The surface that this binder covered on its target, a bacterial DUF2218 domain-containing protein, was built mostly from helices and the loops beside them. It offered mixed chemistry: histidines and charged side chains, a patch of phenylalanines and valines, and a stretch of accessible loop backbone. The binder was a nanobody, numbered here sequentially along its chain rather than by an antibody scheme. All the structures were modeled, so every effect on binding should be read as a prediction and not a measurement.

Target sequence: MTLLAAHARVATPTPERYVTRLCKHFAHKVEVERDEGHGRIAFPFGTCTLDAEPDTLVMRVEGDDAEAVSRLEDVVTRHLHGFVPAGESLAVTWTAA

Starting nanobody: QVQLVESGGGLVQAGGSLRLSCAASGSDIDIDDAGWYRQAPGKQRELVAAIYGGGRTDYADSVKGRFTLSRDNAKNTVYLQMNSLKPEDTAVYYCNVFDYLEYWGQGTQVTVSS

Predicted complex (target, then binder):
Amino acid sequence: MTLLAAHARVATPTPERYVTRLCKHFAHKVEVERDEGHGRIAFPFGTCTLDAEPDTLVMRVEGDDAEAVSRLEDVVTRHLHGFVPAGESLAVTWTAA
Amino acid sequence: QVQLVESGGGLVQAGGSLRLSCAASGSDIDIDDAGWYRQAPGKQRELVAAIYGGGRTDYADSVKGRFTLSRDNAKNTVYLQMNSLKPEDTAVYYCNVFDYLEYWGQGTQVTVSS
């Protein structure tokens, strides 16, 4: 069966910080694999991969159906938002893959 | 199983105060990410206040300076102190605890009369 996927490219001067913060947040809750500038978070309803590129955080999600992908997008976006300093925002736009 | 029990709603005069409580119980629940939403009749549910595991707090512009979100991790309880209440604050207030799993309370009515 084919998994559904989406990705977002988030402009930020600190993409590595967000990979680290998101991975550490989930590491005691779900299975997390982390390497330099890369993370993979295995949620019960799908997976999220995070890659730090120059001035860009790349987030990818994969799930079994549209509802799972929507949940992944929401979870990852909300938690990213929670690590952004007060008074700042990051633009997140998800694109189906 | 996670249960969210809301309390503290009711009828209050404009200018008054209410304190909403949302107690989380059940399995091992983490209230790192929690908040309050409200929905008035005929309107979409809107964020009132949220606190995130990363430390960020957000408030709707309409409640800034009047409402204060807090939590007591020892009691697994989230509070919303609502001061200087206005008729426009009339709504059903829903507690929300969110992480990768999301939970909602049943809602508590807040009615502000002039």

All three binding loops took part at the start. In CDR1, D30 and D32 formed salt bridges with target K29, and D33 hydrogen-bonded to target H79. In CDR2, Y52, R56 and D58 gathered around target H81. In CDR3, F98 leaned on target R78, D99 engaged target K29, R78 and H79, and Y100 lay against the hydrophobic patch.

## Candidate 1: Y100D

The first replacement was Y100D, in CDR3, and predicted binding was reduced. The tyrosine had rested against target V30, F43, P44 and F45, whereas the aspartate variant could not be placed with confidence. A short, charged side chain probably covered little of that greasy surface and was costly to pull out of water. The starting design stayed.

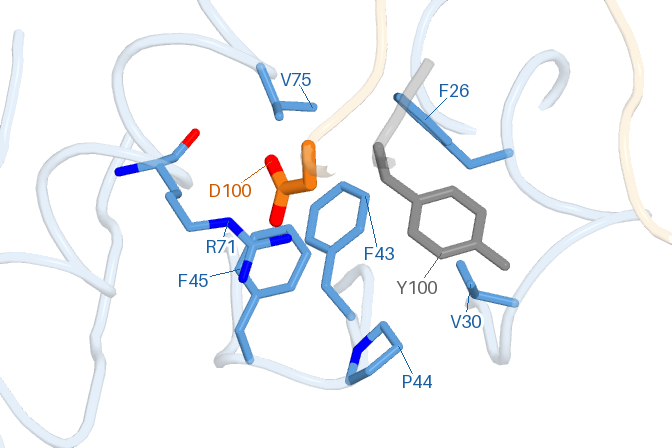
Y100D is overlaid on the earlier pose near target V30, F43, P44 and F45, with the old side chain gray, the new one orange and target residues blue. In every panel, a dashed line is a polar contact in that particular model; only those that persist from model to model count as bonds in the text.

## Candidate 2: D58Y

D58Y, in CDR2, came out behind the starting design in the prediction. The aspartate had lain against target H81 and hydrogen-bonded to it, and no reliable binding arrangement emerged with tyrosine. A compact carboxylate is a good partner for a histidine, and a bulky ring may have been unable to reproduce that geometry.

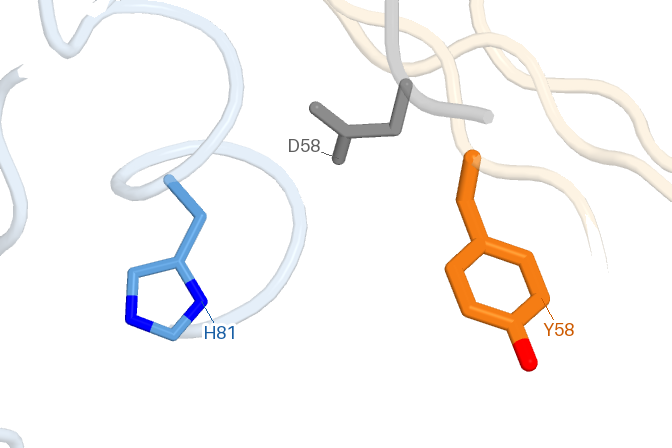
D58Y is shown beside target H81.

## Candidate 3: F98L+Y100W

With F98L+Y100W, both in CDR3, the nanobody was predicted to bind more weakly. F98 had contacted target R78, and Y100 the hydrophobic patch; where the new side chains sat was uncertain. Shrinking one residue while enlarging the other could have upset the fit of the loop, but their separate effects could not be told apart.

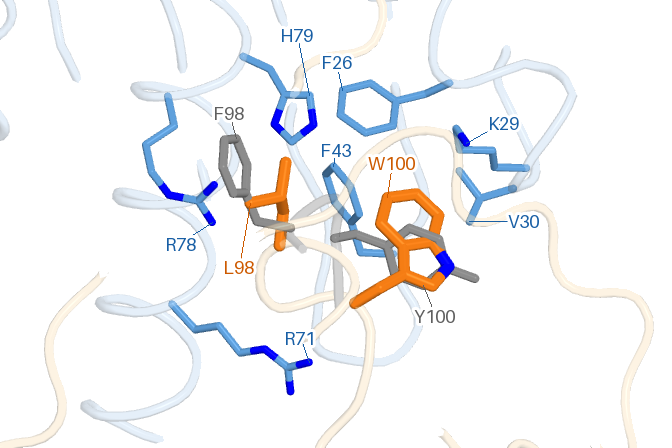
F98L+Y100W appears with target F26, K29, V30, F43, R71, R78 and H79.

## Candidate 4: D30T+R56K

Next came D30T+R56K, spanning CDR1 and CDR2, and it reduced predicted binding. D30 had made a salt bridge to target K29. R56 had stretched along target H81 and G82, hydrogen-bonding to H81 and to the backbone of V84 and E88. The variant gave no trustworthy structure. Threonine lacks aspartate's charge, and lysine keeps arginine's charge without its broad fan of hydrogen-bond donors, so either replacement might have been responsible.

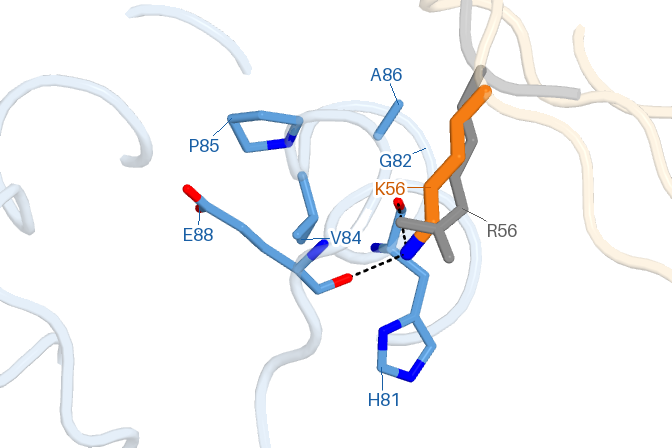
R56K is shown with target H81, G82, V84, P85, A86 and E88.

## Candidate 5: R56L+D99L

R56L+D99L put leucines into CDR2 and CDR3, and the candidate fell behind in the prediction. Besides R56, it gave up an aspartate that had formed a salt bridge with target K29 and a hydrogen bond with H79, while its backbone bonded to R78. The new contacts could not be established. Leucine's side chain makes no polar bonds, which plausibly mattered at one or both sites. The starting nanobody remained the best design so far.

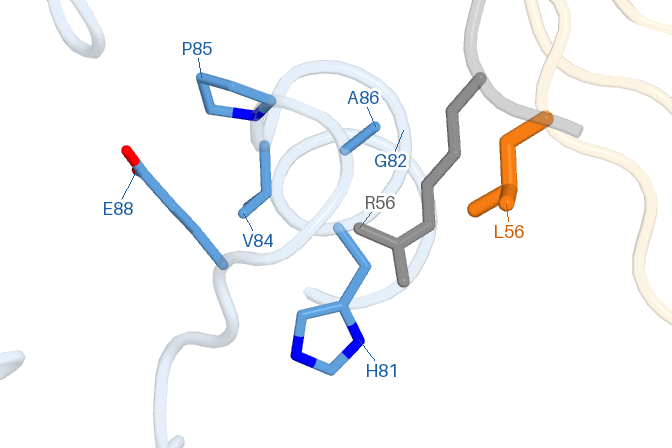
R56L is drawn near target H81, G82, V84 and E88.

## Candidate 6: L101Y

L101Y, in CDR3, improved predicted binding. The leucine had only grazed target F45 and R71, whereas the tyrosine settled against P44 and F45. Aromatic rings pair well with proline and phenylalanine, so fuller coverage of the hydrophobic patch was the likely benefit. Binder D99 lost its hydrogen bonds to target R78 and H79, apparently an affordable price. This became the best design so far, and Y101 was carried forward.

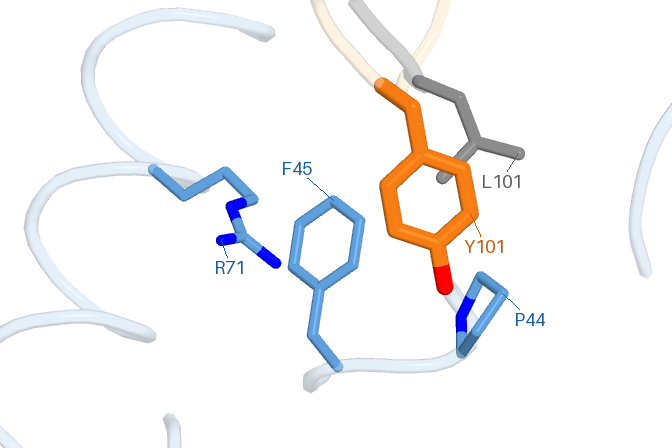
L101Y is shown with target P44, F45 and R71.

## Candidate 7: G54E+F98L

G54E+F98L, in CDR2 and CDR3, came out far behind the Y101 design in the prediction. G54 had made only glancing contact with target G82 and F83, and F98 had been lying against target R78 and H79. The variant had no dependable placement, and this pair alone could not show whether the added glutamate or the missing ring was the trouble.

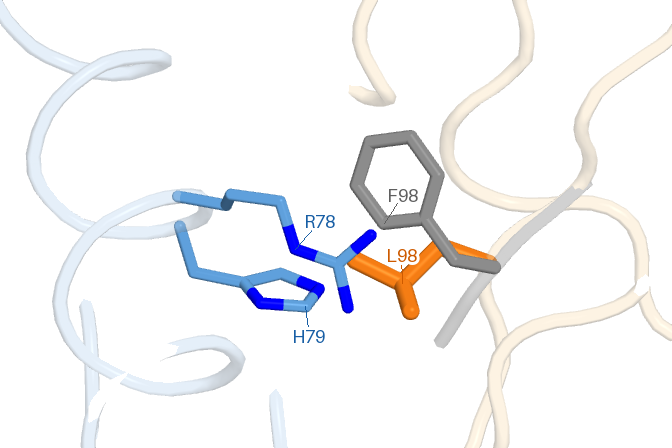
F98L is overlaid on the earlier pose beside target R78 and H79.

## Candidate 8: G54E

Taken alone, G54E greatly reduced predicted binding. The glycine's faint contact with target G82 and F83 did not explain so large a loss, and the glutamate's position was unresolved. Glycine fits tight spaces and permits backbone turns that other residues resist, so the replacement may have crowded the target or strained CDR2.

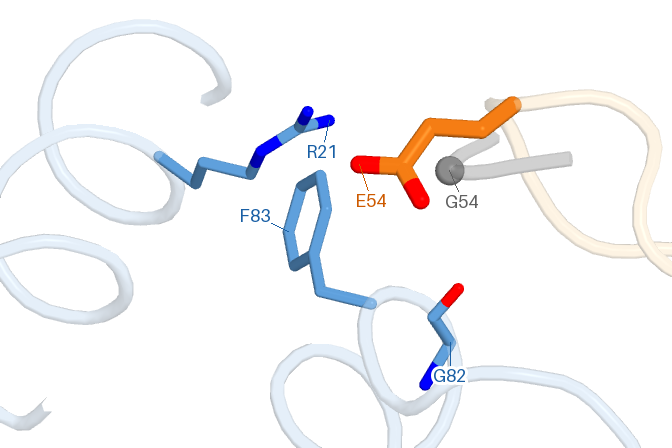
G54E is overlaid on the earlier pose near target R21, G82 and F83.

## Candidate 9: F98L

The other half of the pair, F98L, gave a nanobody predicted to bind far more weakly. Phenylalanine had pressed against target R78 and H79, and with leucine no convincing complex was found. Arginine and histidine both present flat faces to a ring, and among the binder residues then surrounding it, that ring may have been needed to hold this part of the interface.

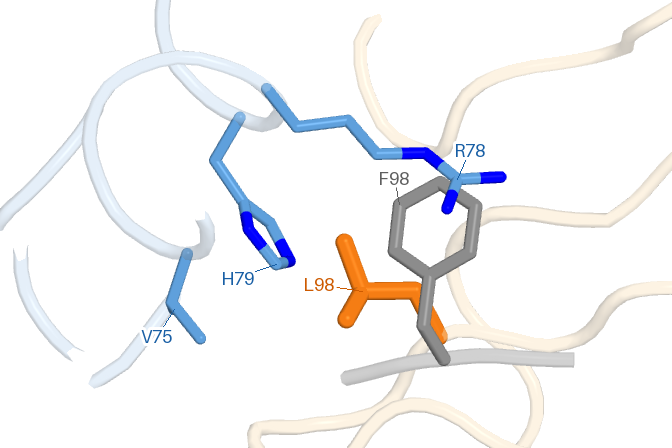
F98L is shown with target V75, R78 and H79.

## Candidate 10: G54E+Y100L

For G54E+Y100L, predicted binding was sharply reduced. G54 had skimmed target G82 and F83, and Y100 had spread across target K29, V30, F43, P44 and F45. No new contacts could be assigned reliably. Because G54E had already caused a large drop by itself, this candidate said little about leucine at position 100.

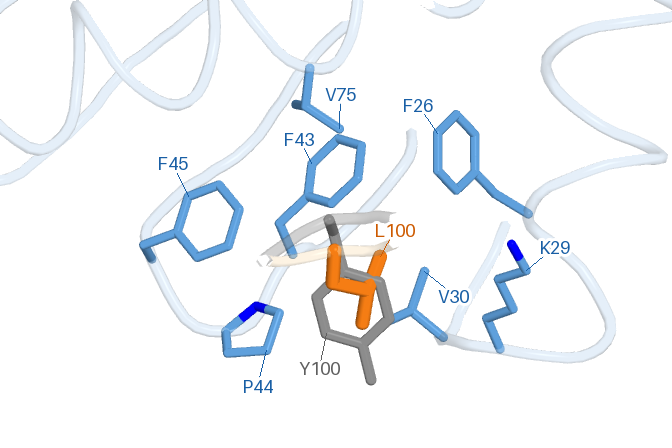
Y100L appears among target F26, K29, V30, F43, P44, F45 and V75.

## Candidate 11: R56L

R56L, now on its own, finished far behind in the prediction. In the best design so far, the arginine lay along target H81 and G82 and hydrogen-bonded to H81 and the backbone of V84, P85 and E88. The leucine variant's binding mode was uncertain. Exposed backbone carbonyls favor hydrogen-bond donors, and a leucine side chain has none, which suggested that R56 served as a polar anchor.

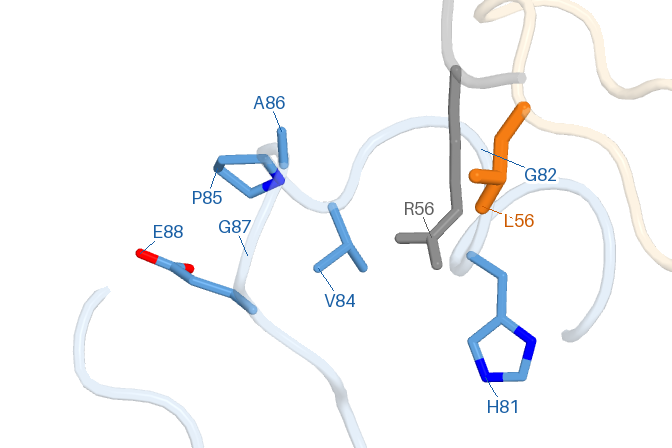
R56L is shown beside target H81, G82 and the stretch from V84 to E88.

## Candidate 12: D33Q+R56N

The candidate carrying D33Q+R56N, in CDR1 and CDR2, was predicted to bind more weakly. D33 had hydrogen-bonded to target H79, and R56 had reached the target's loop backbone; neither new residue could be located with confidence. Asparagine is polar but was probably too short to stand in for arginine. The effect of glutamine was not isolated, and the Y101 design stayed in place.

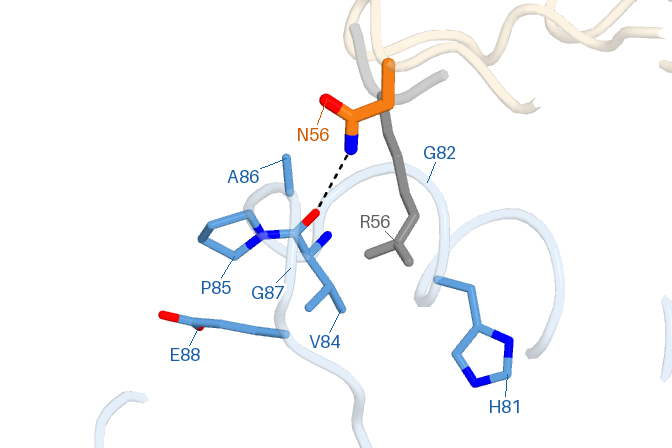
R56N is drawn with target H81, G82 and the stretch from V84 to E88.

## Candidate 13: D33I+G53P

D33I+G53P, again in CDR1 and CDR2, greatly improved predicted binding. Position 33 traded its hydrogen bond to target H79 for close contact with R78. G53 had made no lasting contact, but proline rested against target H25. Nearby, binder D32 gained hydrogen bonds to target H25 and H79 and nestled against H79, while binder Y101 lost contact with target P44.

One reading was that isoleucine and proline added nonpolar contact while D32 took over the polar role at H79. Proline may also have stiffened CDR2. Neither replacement could claim the gain alone, and both were carried forward in the new best design so far.

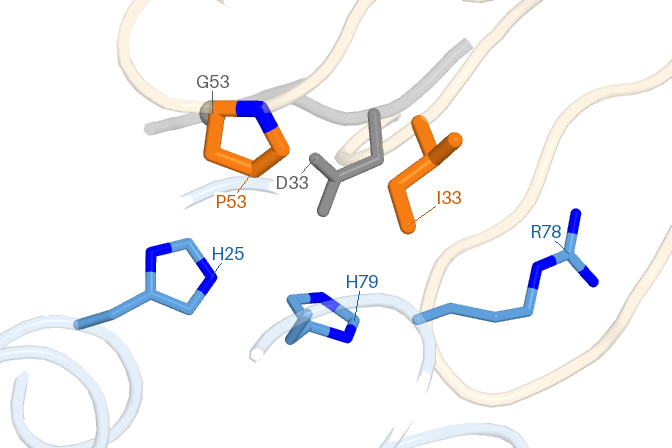
D33I+G53P is shown with target H25, R78 and H79.

## Candidate 14: P53A+Y101L

P53A+Y101L, in CDR2 and CDR3, came out behind in the prediction. Alanine merely brushed target H25, where proline had sat snugly. Y101 had by now been contacting target F45 and R71, and leucine kept only R71. Both smaller side chains thus covered less of the target, which could account for the loss, although their shares were unknown. P53 and Y101 were retained.

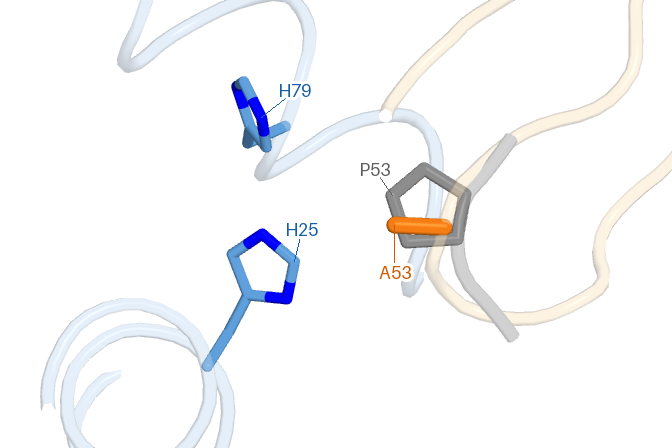
P53A appears beside target H25 and H79.

## Candidate 15: F98L

F98L returned, now on the design containing I33 and P53, and predicted binding was improved. Here the phenylalanine had touched target D74, V75, R78 and H79, and leucine kept all but D74. The contacts alone did not explain why a replacement so damaging in candidate 9 now helped.

The two backgrounds differed only by D33I+G53P. Perhaps, with binder I33 against target R78 and binder D32 holding target H79, the ring was no longer needed and a smaller hydrophobic residue fitted more comfortably. L98 joined the best design so far.

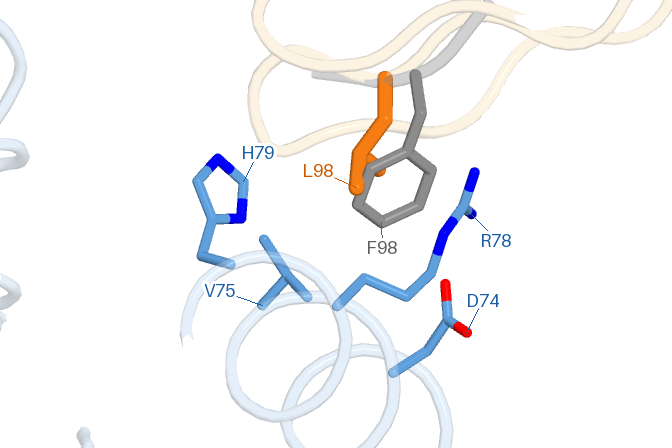
F98L is shown with target D74, V75, R78 and H79.

## Candidate 16: T57I+Y100L

With T57I+Y100L, in CDR2 and CDR3, the nanobody was predicted to bind more tightly. Position 57 had no persistent contact with the target before or after. At position 100, leucine kept target F43, P44 and F45, gave up K29 and V30, and reached F26. A wholly nonpolar side chain may have suited this cluster of phenylalanines, though an indirect contribution from I57 could not be excluded. Both replacements were kept.

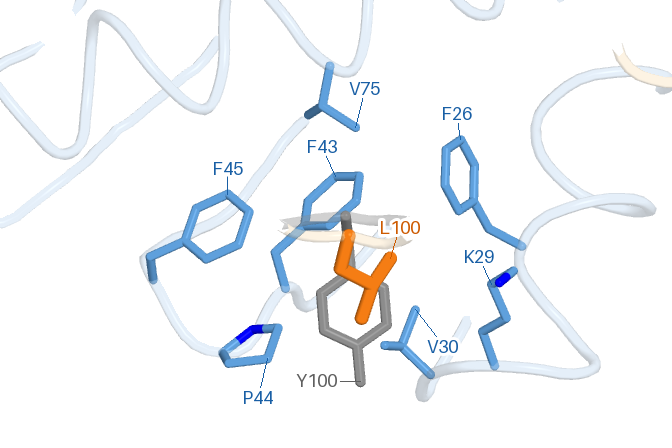
Y100L is drawn among target F26, K29, V30, F43, P44, F45 and V75.

## What this target wanted from a binder

Candidate 16 was the best design overall. It carried D33I+G53P+T57I+F98L+Y100L+L101Y, had a confidently modeled interface, and came out far ahead of the starting nanobody in the prediction.

Final sequence: QVQLVESGGGLVQAGGSLRLSCAASGSDIDIDIAGWYRQAPGKQRELVAAIYPGGRIDYADSVKGRFTLSRDNAKNTVYLQMNSLKPEDTAVYYCNVLDLYEYWGQGTQVTVSS

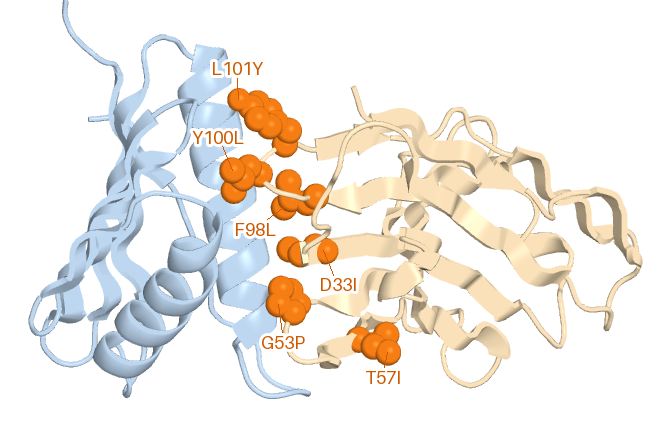
The whole final complex is shown with the target pale blue, the binder pale orange and the side chains that differ from the start as orange spheres.

The predictions favored polar anchors combined with well-fitted hydrophobic contact. The clearest anchor was arginine at binder position 56, bonding to target H81 and the neighboring loop backbone, with binder Y52 and D58 also at H81. Aspartates at binder positions 30, 32 and 99 paired with target K29, although none was tested alone.

For hydrophobic contact, the predictions favored isoleucine at binder position 33 against target R78 and H79, together with proline at 53 against target H25. Binder position 98 preferred phenylalanine without that pair and leucine with it, so a rejected replacement was worth revisiting once its neighbors had changed. The patch of target F26, F43, P44 and F45 was best served by leucine at binder position 100, introduced alongside I57, and by tyrosine at 101.

The binder changes to avoid, on these predictions, were aspartate at 100, tyrosine at 58, glutamate in place of G54, and giving up R56, which no candidate did without falling behind.